Designing an antibody against acylphosphatase

This site on acylphosphatase posed a problem of mixed chemistry. Tryptophan, methionine and prolines offered nonpolar surface, while arginines and loop backbone offered charge and hydrogen bonds. An antibody Fv had to accommodate both, since burying a nonpolar group is generally favorable but taking water from a polar one carries a cost. Nothing here was measured; all structures and outcomes were predicted.

The target sequence: MSDRPCRRFRVTGRVQGVWFRASTRREAERLGLSGRAVNLADGSVEVVAAGPQAALDALAAWLRRGPPMARVESVDAEDHPDPGMQGFETG

The starting Fv: VH: EVQLVQSGAEVKKPGASVKVSCKASGYTITSGSMHWVRQAPGQGLEWIGGILPEYGVTKYRQKFQGRVTMTADTSTSTVYMELSSLRSEDTAVYYCARQITVEVRGKALKAIDVWGQGTLVTVSS VL: DVQVTQSPSSLSASVGDRVTITCRSSQSLLRADGNNVLSWYLHKPGKAPQLLIYEASNRASGVPDRFSGSGSGTDFTLTISSLQPEDFATYYCMQSLNEPLTFGQGTKVEIK

Modelled complex:
């Protein structure tokens, strides 16, 4: 059932309070990805996304740029177990 | 010179809707976000919500959720706010205001710096 | 929601006076990058609000140097070093660290 490709991204920089999670949700939905974007206490954003590898690659590329008021310093990605989420949420 | 020019005053009856426009010039609206703020007679300033025009992503203050819609038309550099199910307590001056990034000593800071002239919306029986 | 509270609610002062307005936040406005996300505005009836200070202490372009902002965390101050006749207005602080964006209740400055 939950055997889709899935990645966890950790995005650092000025990425909170700049519409990052909301923009990530919009981009993930346009790419057909499920998952979540969550602000972490250290100022970074965690993104977990599941779906086709081509869509995950496109999301990864977008995350390095972010929305216009963000300043992304790094995006670290790793394979992640698919939690089976439907749709894309922010937290 | 950056300017935000809003549509003219409106008089509405309770239950109606109003759509206020905010036309930007002197900058690219996809470079930041646009916020809407109102001031009712004798009251302070109240944030309604905002939009990120690049993606059309919106955020609304909870009390307006379900009756406010913000949209952007980047081809005309115009942002809109529509408020429905109007009540007398919605009588206010409505302002649009842009938020952008300002570089200061290598840091990227944010400012809500340019405001529209305001649009008086009067809701009366 | 983050509440910001101004003091005083109103004041009367003469041209040339030093005026101090305070803003207290219910939560720290210090962002992880070390900046305090608090702004100050001047608002006159019939006019658009005017940005004076952004991120606690940065004077906006074109704002006279008699206006200054200070403070960190939960306590912030706007100072007008020498009040001028055009400084009659209501002043607002605003926090924009957390949504919803919230304004103080305003401080009306009247000249006597």
């Amino acid at each position: 059932m939950s055997d889709r490709p899935c990645r966890r991204f950790r995005v650092t920089g000025r990425v909170q309070g700049v519409w990052f999670r909301a923009s990530t949700r919009r981009e993930a939905e346009r790419l057909g990805l499920s998952g979540r974007a969550v602000n972490l206490a250290d100022g970074s954003v965690e993104v977990v996304a599941a779906g086709p590898q081509a869509a995950l690659d496109a999301l990864a590329a977008w995350l390095r740029r972010g929305p216009p008021m963000a300043r992304v310093e790094s995006v670290d990605a790793e394979d992640h177990p698919d939690p089976g989420m439907q749709g894309f949420e922010t937290g | 010179e950056v300017q935000l020019v809003q549509s003219g005053a409106e008089v509405k009856k309770p239950g109606a809707s109003v759509k206020v426009s905010c036309k930007a010039s002197g900058y690219t609206i996809t470079s930041g976000s646009m916020h809407w703020v109102r001031q009712a007679p004798g009251q302070g300033l109240e944030w309604i919500g905002g939009i990120l025009p690049e993606y059309g992503v919106t955020k609304y203050r909870q009390k307006f959720q379900g009756r406010v819609t913000m949209t952007a038309d980047t081809s005309t550099s115009t942002v809109y706010m529509e408020l429905s199910s109007l009540r007398s307590e919605d009588t206010a001056v409505y302002y649009c205001a842009r938020q952008i990034t300002v570089e200061v000593r290598g840091k990227a800071l944010k400012a809500i710096d340019v405001w529209g002239q305001g649009t008086l919306v009067t809701v009366s029986s | 929601d983050v509440q910001v509270t101004q003091s005083p609610s109103s004041l009367s002062a003469s041209v040339g006076d030093r005026v101090t307005i305070t803003c207290r936040s219910s939560q720290s406005l210090l962002r992880a990058d070390g900046n305090n996300v608090l702004s100050w505005y001047l608002h006159k009836p019939g006019k658009a609000p005017q940005l004076l200070i952004y991120e606690a202490s940065n004077r906006a372009s074109g704002v006279p140097d008699r206006f200054s902002g200070s403070g960190s965390g939960t306590d912030f101050t706007l100072t007008i070093s020498s009040l001028q006749p055009e400084d009659f207005a209501t002043y607002y602080c605003m926090q924009s660290l957390n949504e919803p964006l919230t304004f103080g209740q305003g401080t009306k400055v009247e000249i006597k």

Numbering is sequential along each chain and follows no antibody scheme. At the start, heavy-chain S33, L52, V57 and K59 gathered around target W19, while heavy-chain Y55 lay against target S23, R26, W62 and P67. In CDR-H3, heavy-chain E103 formed a salt bridge with target R71. Each design was compared with the parent sequence, meaning the best sequence up to that point.

The first design, light-chain E55W, was predicted to weaken the interaction greatly. This CDR-L2 glutamate had no consistent contact with the target, yet with tryptophan there the complex could not be modelled reliably. The contacts did not explain the loss.

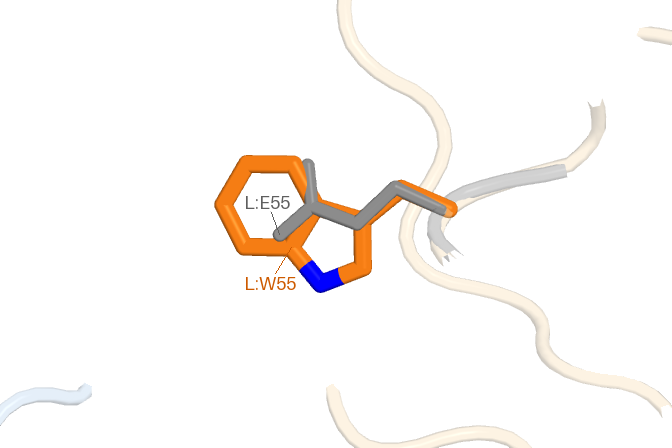
Light-chain E55W is overlaid on the parent pose, old side chain gray and new orange, with no target residue (blue in other close-ups) near enough to draw. In every panel, a dashed line is a polar contact in that particular model; some don't hold up in repeat predictions, and the text doesn't count them.

For the heavy-chain G50E design, modelled binding was far worse. The glycine had only grazed target W19, and the mutant found no dependable pose. A charged side chain may have been hard to fit so near the indole ring.

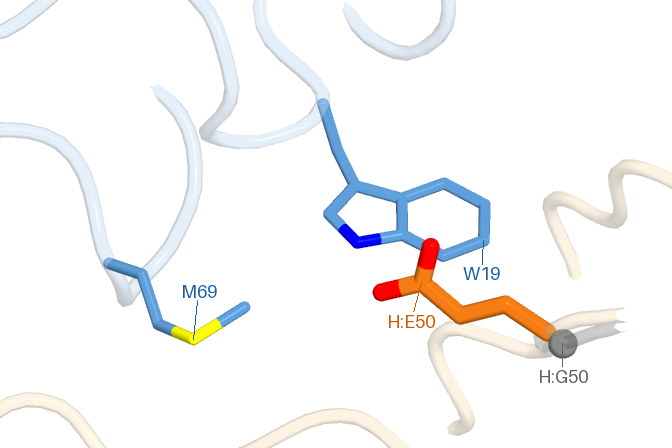
Heavy-chain G50E is overlaid on the parent pose beside target W19 and M69.

With heavy-chain S31L, predicted binding deteriorated sharply. The CDR-H1 serine had brushed target P68 and M69, but leucine left the antibody's placement uncertain. Nearby nonpolar surface apparently did not guarantee room for a larger residue.

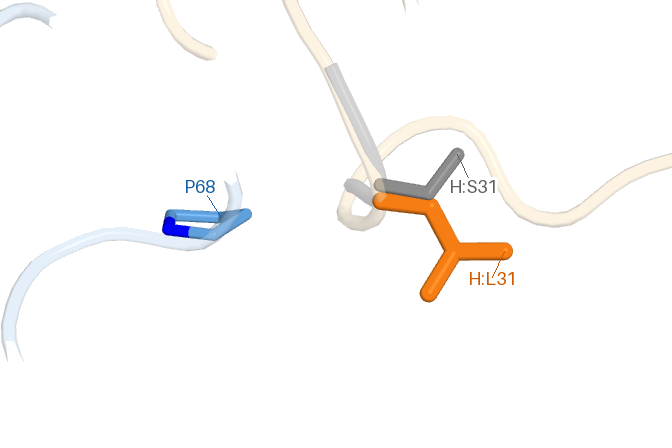
Heavy-chain S31L is shown with target P68.

Against the parent sequence, heavy-chain Y55W was predicted to make a much poorer binder. Besides its broad packing, the CDR-H2 tyrosine had made a hydrogen bond to target W62 and a backbone hydrogen bond to target R26. No trustworthy pose emerged with tryptophan, which is bulkier and lacks the hydroxyl, suggesting that aromatic character alone was insufficient.

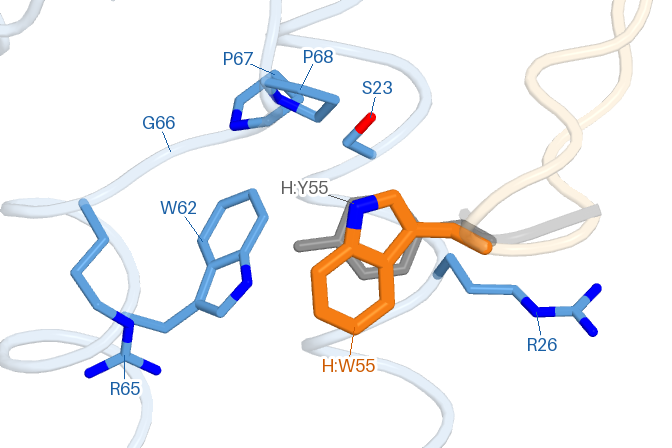
Heavy-chain Y55W is shown among target residues including S23, R26, W62 and P67.

Heavy-chain K110L sent predicted binding up by a large margin. The CDR-H3 lysine had hydrogen-bonded to the backbone of target G17, whereas leucine rested against target R14 and M69. An arginine's hydrocarbon stem can pack much as a methionine does, so the gain probably came from nonpolar contact and the removal of a positive charge near that arginine. This design became the parent sequence.

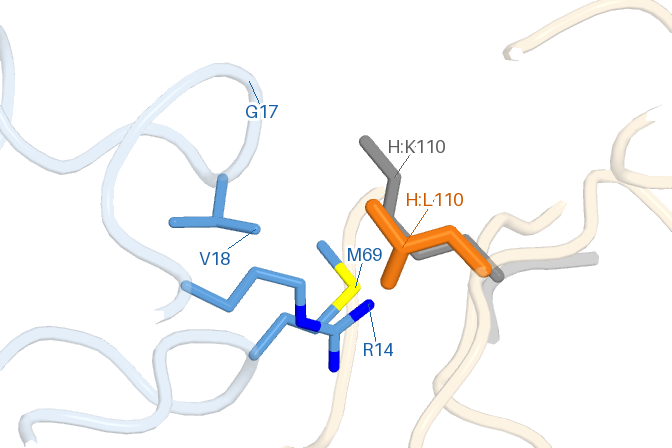
Heavy-chain K110L is shown with target R14, G17, V18 and M69.

On this parent, light-chain E55W left the predicted interaction about the same. Neither residue held a lasting target contact, although light-chain R31 gained a hydrogen bond to the backbone of target Q16 and light-chain A32 met target D42. The mutation was not kept, but the contrast with its earlier result showed how much an outcome could depend on the surrounding sequence.

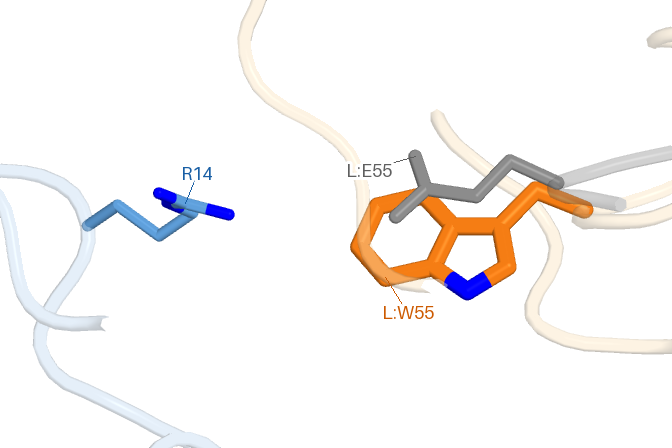
Light-chain E55W is shown with target R14.

The heavy-chain G32T design was computed to bind about as well as its parent. Threonine, like glycine, only skimmed target M69. That methionine gained contact with heavy-chain T101 and lost it with heavy-chain L110, changes that may have cancelled. The glycine stayed.

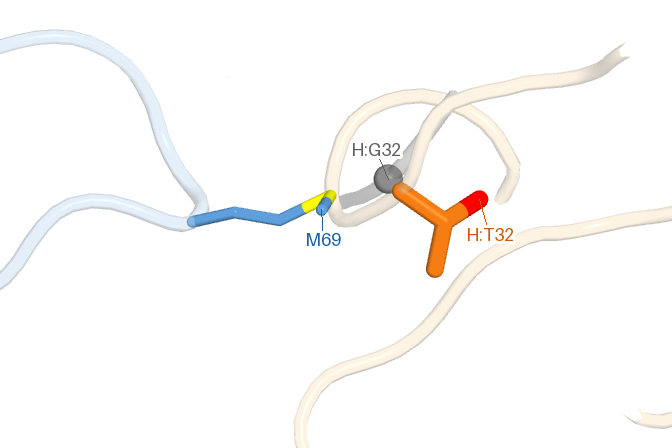
Heavy-chain G32T is shown with target M69.

With heavy-chain I51Y, predicted binding fell steeply. Both side chains had only marginal contact with target W19, but the surroundings shifted. Heavy-chain Y55 lost its packing against target R26 and its hydrogen bond to target W62, and heavy-chain E54 left target P68. New contacts, including a hydrogen bond from heavy-chain Q99 to target W19, evidently did not compensate. The larger ring may have displaced CDR-H2.

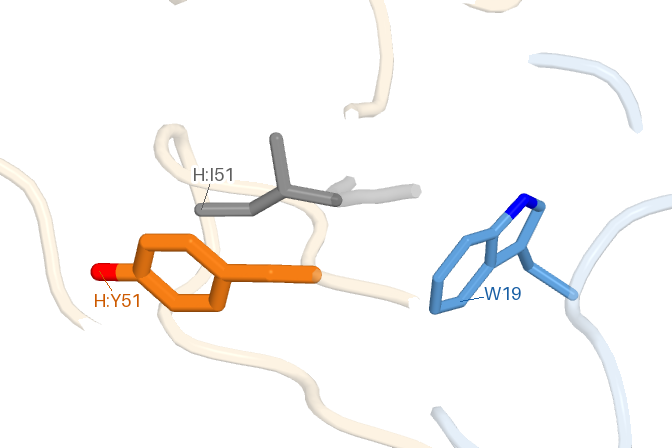
Heavy-chain I51Y is shown with target W19.

Heavy-chain L110H was predicted to give a poorer binder than the parent sequence. Histidine kept the contacts with target R14 and M69 and added a hydrogen bond to the latter's backbone. Both lysine and histidine had thus offered a hydrogen bond here and fared worse than leucine, perhaps because the bond did not repay the cost of stripping water from a polar group.

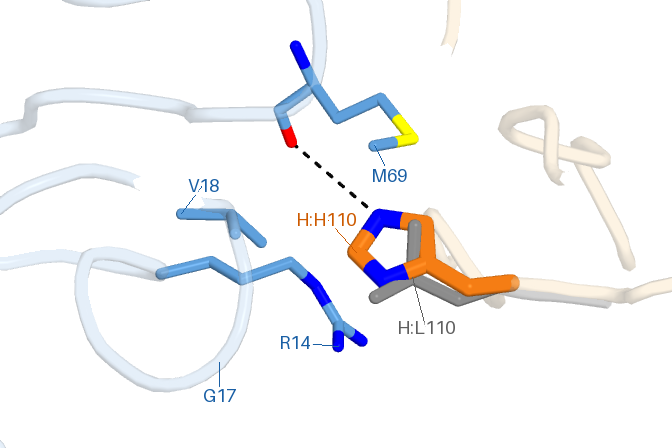
Heavy-chain L110H is shown with target R14, G17, V18 and M69.

Heavy-chain T58I brought predicted binding down. Threonine and isoleucine alike sat at the fringe of target W19, so the contacts offered no explanation.

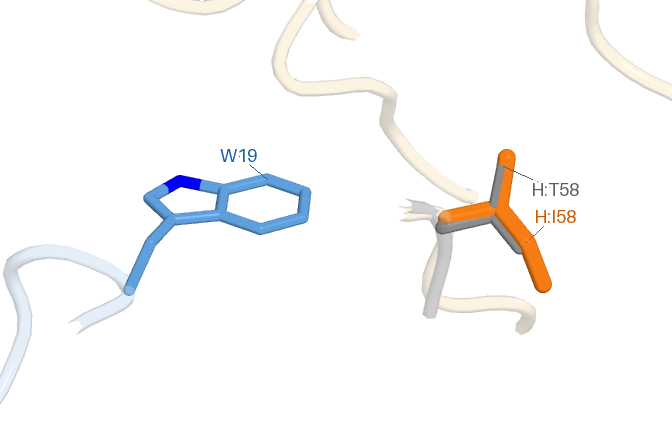
Heavy-chain T58I is shown with target W19.

Heavy-chain Q99D had little effect on the predicted strength of the interaction. The CDR-H3 glutamine had lain against target M69, which the shorter aspartate scarcely reached, and heavy-chain L52 lost contact with target P68. Meanwhile, heavy-chain T101 gained a hydrogen bond to target R14, and light-chain R31 no longer sat close to that like charge. These effects plausibly balanced, and the mutation was not retained.

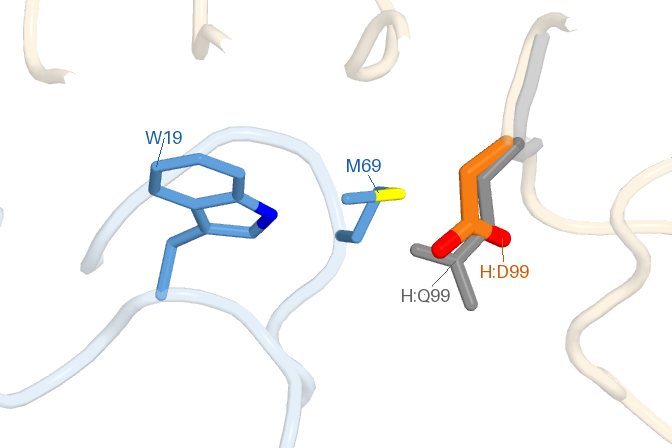
Heavy-chain Q99D is shown with target W19 and M69.

For the heavy-chain L52M design, computed binding was worse. Methionine preserved leucine's contacts with target W19 and P68 and also reached target P67, so lost contact was not the explanation. One possibility was that its flexible chain cost more to hold in place than the branched leucine.

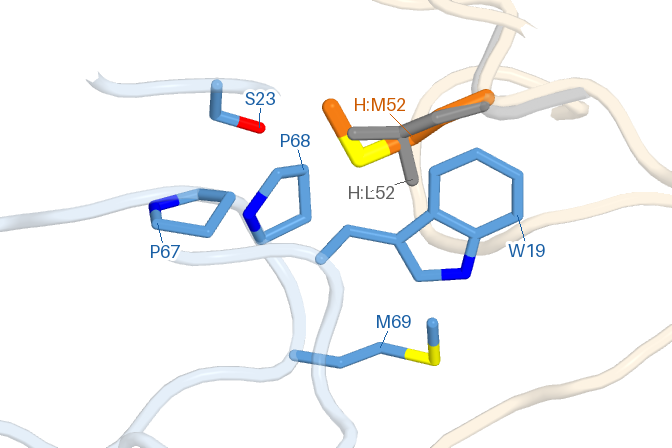
Heavy-chain L52M is shown with target W19, S23, P67, P68 and M69.

With light-chain R31M, predicted binding improved. The CDR-L1 arginine had put a positive charge near target R14, while the neutral methionine settled against target Q16. Heavy-chain T101 also gained a hydrogen bond to the backbone of target M69, heavy-chain A108 packed against target R14, and light-chain A32 met target D42. Relieving the repulsion probably let these loops fit more closely. The mutation joined heavy-chain K110L in the parent sequence.

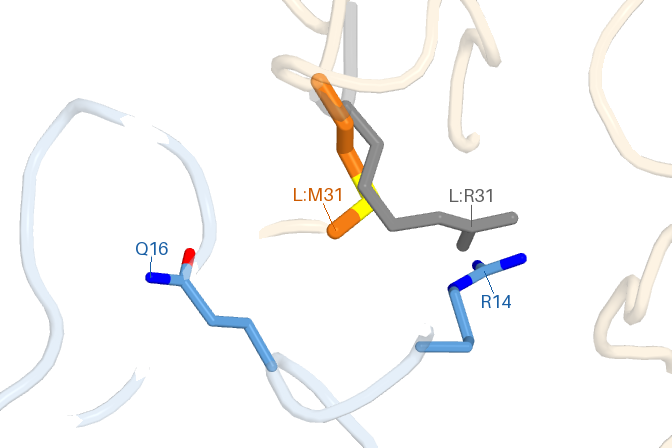
Light-chain R31M is shown with target R14 and Q16.

Against this new parent, light-chain E55W was predicted to leave binding essentially unchanged. The glutamate had by then formed a salt bridge with target R14. Tryptophan packed against that arginine instead, and light-chain M31 lost contact with target Q16. Aromatic rings can pair favorably with arginine, which may have made the exchange roughly even. The glutamate remained.

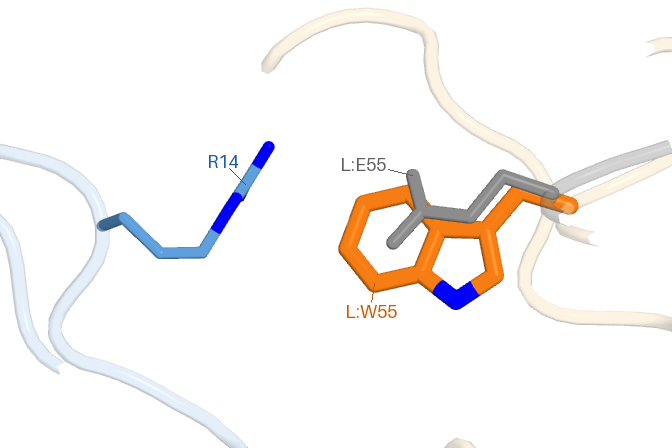
Light-chain E55W is shown beside target R14.

Heavy-chain I100L kept predicted binding roughly flat. Both isomers made only glancing contact with target M69, so moving the branch point probably changed little at the interface. It was not carried forward.

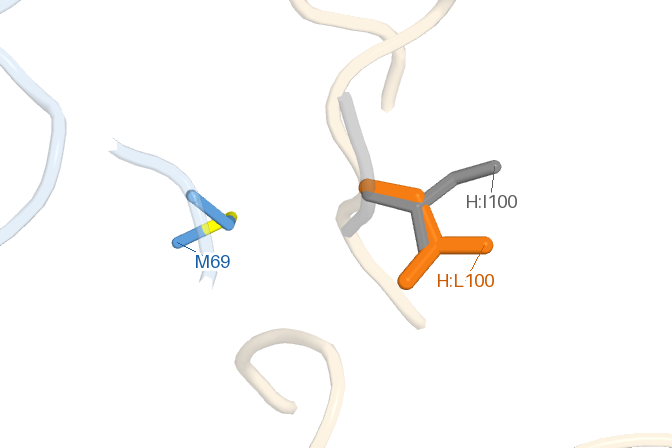
Heavy-chain I100L is shown with target M69.

Heavy-chain V57L strengthened the predicted interaction. In the parent, valine touched target W19 and R26, and leucine extended this to target A22 and S23 on the helix. Heavy-chain S33 gained contact with target M69 as heavy-chain L110 lost it, and heavy-chain Y55 gave up its backbone hydrogen bond to target R26. Fuller coverage of the helix seemingly outweighed those losses, and the mutation was kept.

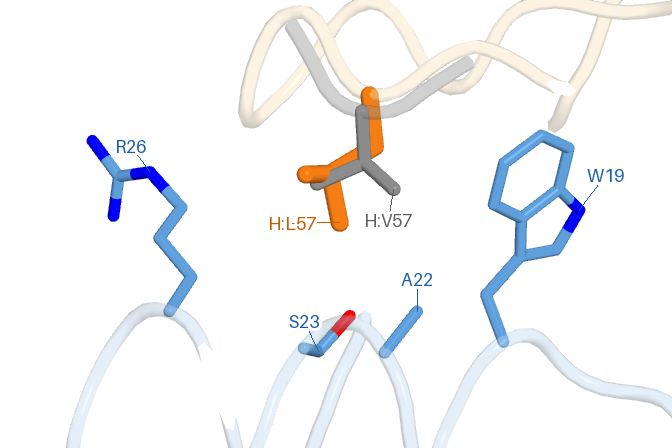
Heavy-chain V57L is shown with target W19, A22, S23 and R26.

The best design overall combined heavy-chain V57L+K110L with light-chain R31M. It was predicted to bind far better than the starting Fv, and its interface was modelled with confidence.

The final Fv: VH: EVQLVQSGAEVKKPGASVKVSCKASGYTITSGSMHWVRQAPGQGLEWIGGILPEYGLTKYRQKFQGRVTMTADTSTSTVYMELSSLRSEDTAVYYCARQITVEVRGKALLAIDVWGQGTLVTVSS VL: DVQVTQSPSSLSASVGDRVTITCRSSQSLLMADGNNVLSWYLHKPGKAPQLLIYEASNRASGVPDRFSGSGSGTDFTLTISSLQPEDFATYYCMQSLNEPLTFGQGTKVEIK

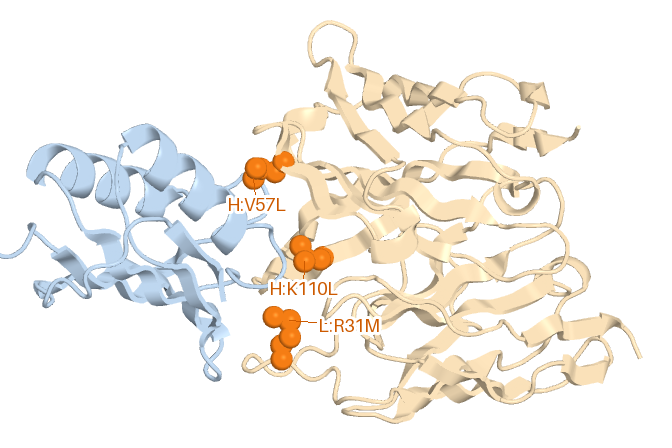
The whole final complex is shown with the target pale blue, the antibody pale orange and the mutated side chains as orange spheres.

The predictions favored an interface built around target W19 and the adjacent helix, covered by heavy-chain S33, L52, Y55, L57 and K59. Shape appeared to matter here: heavy-chain position 52 preferred leucine to methionine, 55 tyrosine to tryptophan, and 57 leucine to valine. Near target R14, they favored uncharged, nonpolar side chains, namely leucine at heavy-chain 110 and methionine at light-chain 31. Heavy-chain Q99, T101 and A108 added contacts across target R14, M69 and R71. Salt bridges linked heavy-chain E103 to target R71 and light-chain E55 to target R14, though the former was never varied and the latter appeared replaceable.

The predictions argued against positive charge beside target R14 and against polar residues at heavy-chain 110, even ones that offered a hydrogen bond. They also disfavored heavy-chain S31L, G50E, I51Y and T58I, all of which enlarged residues that had little contact with the target.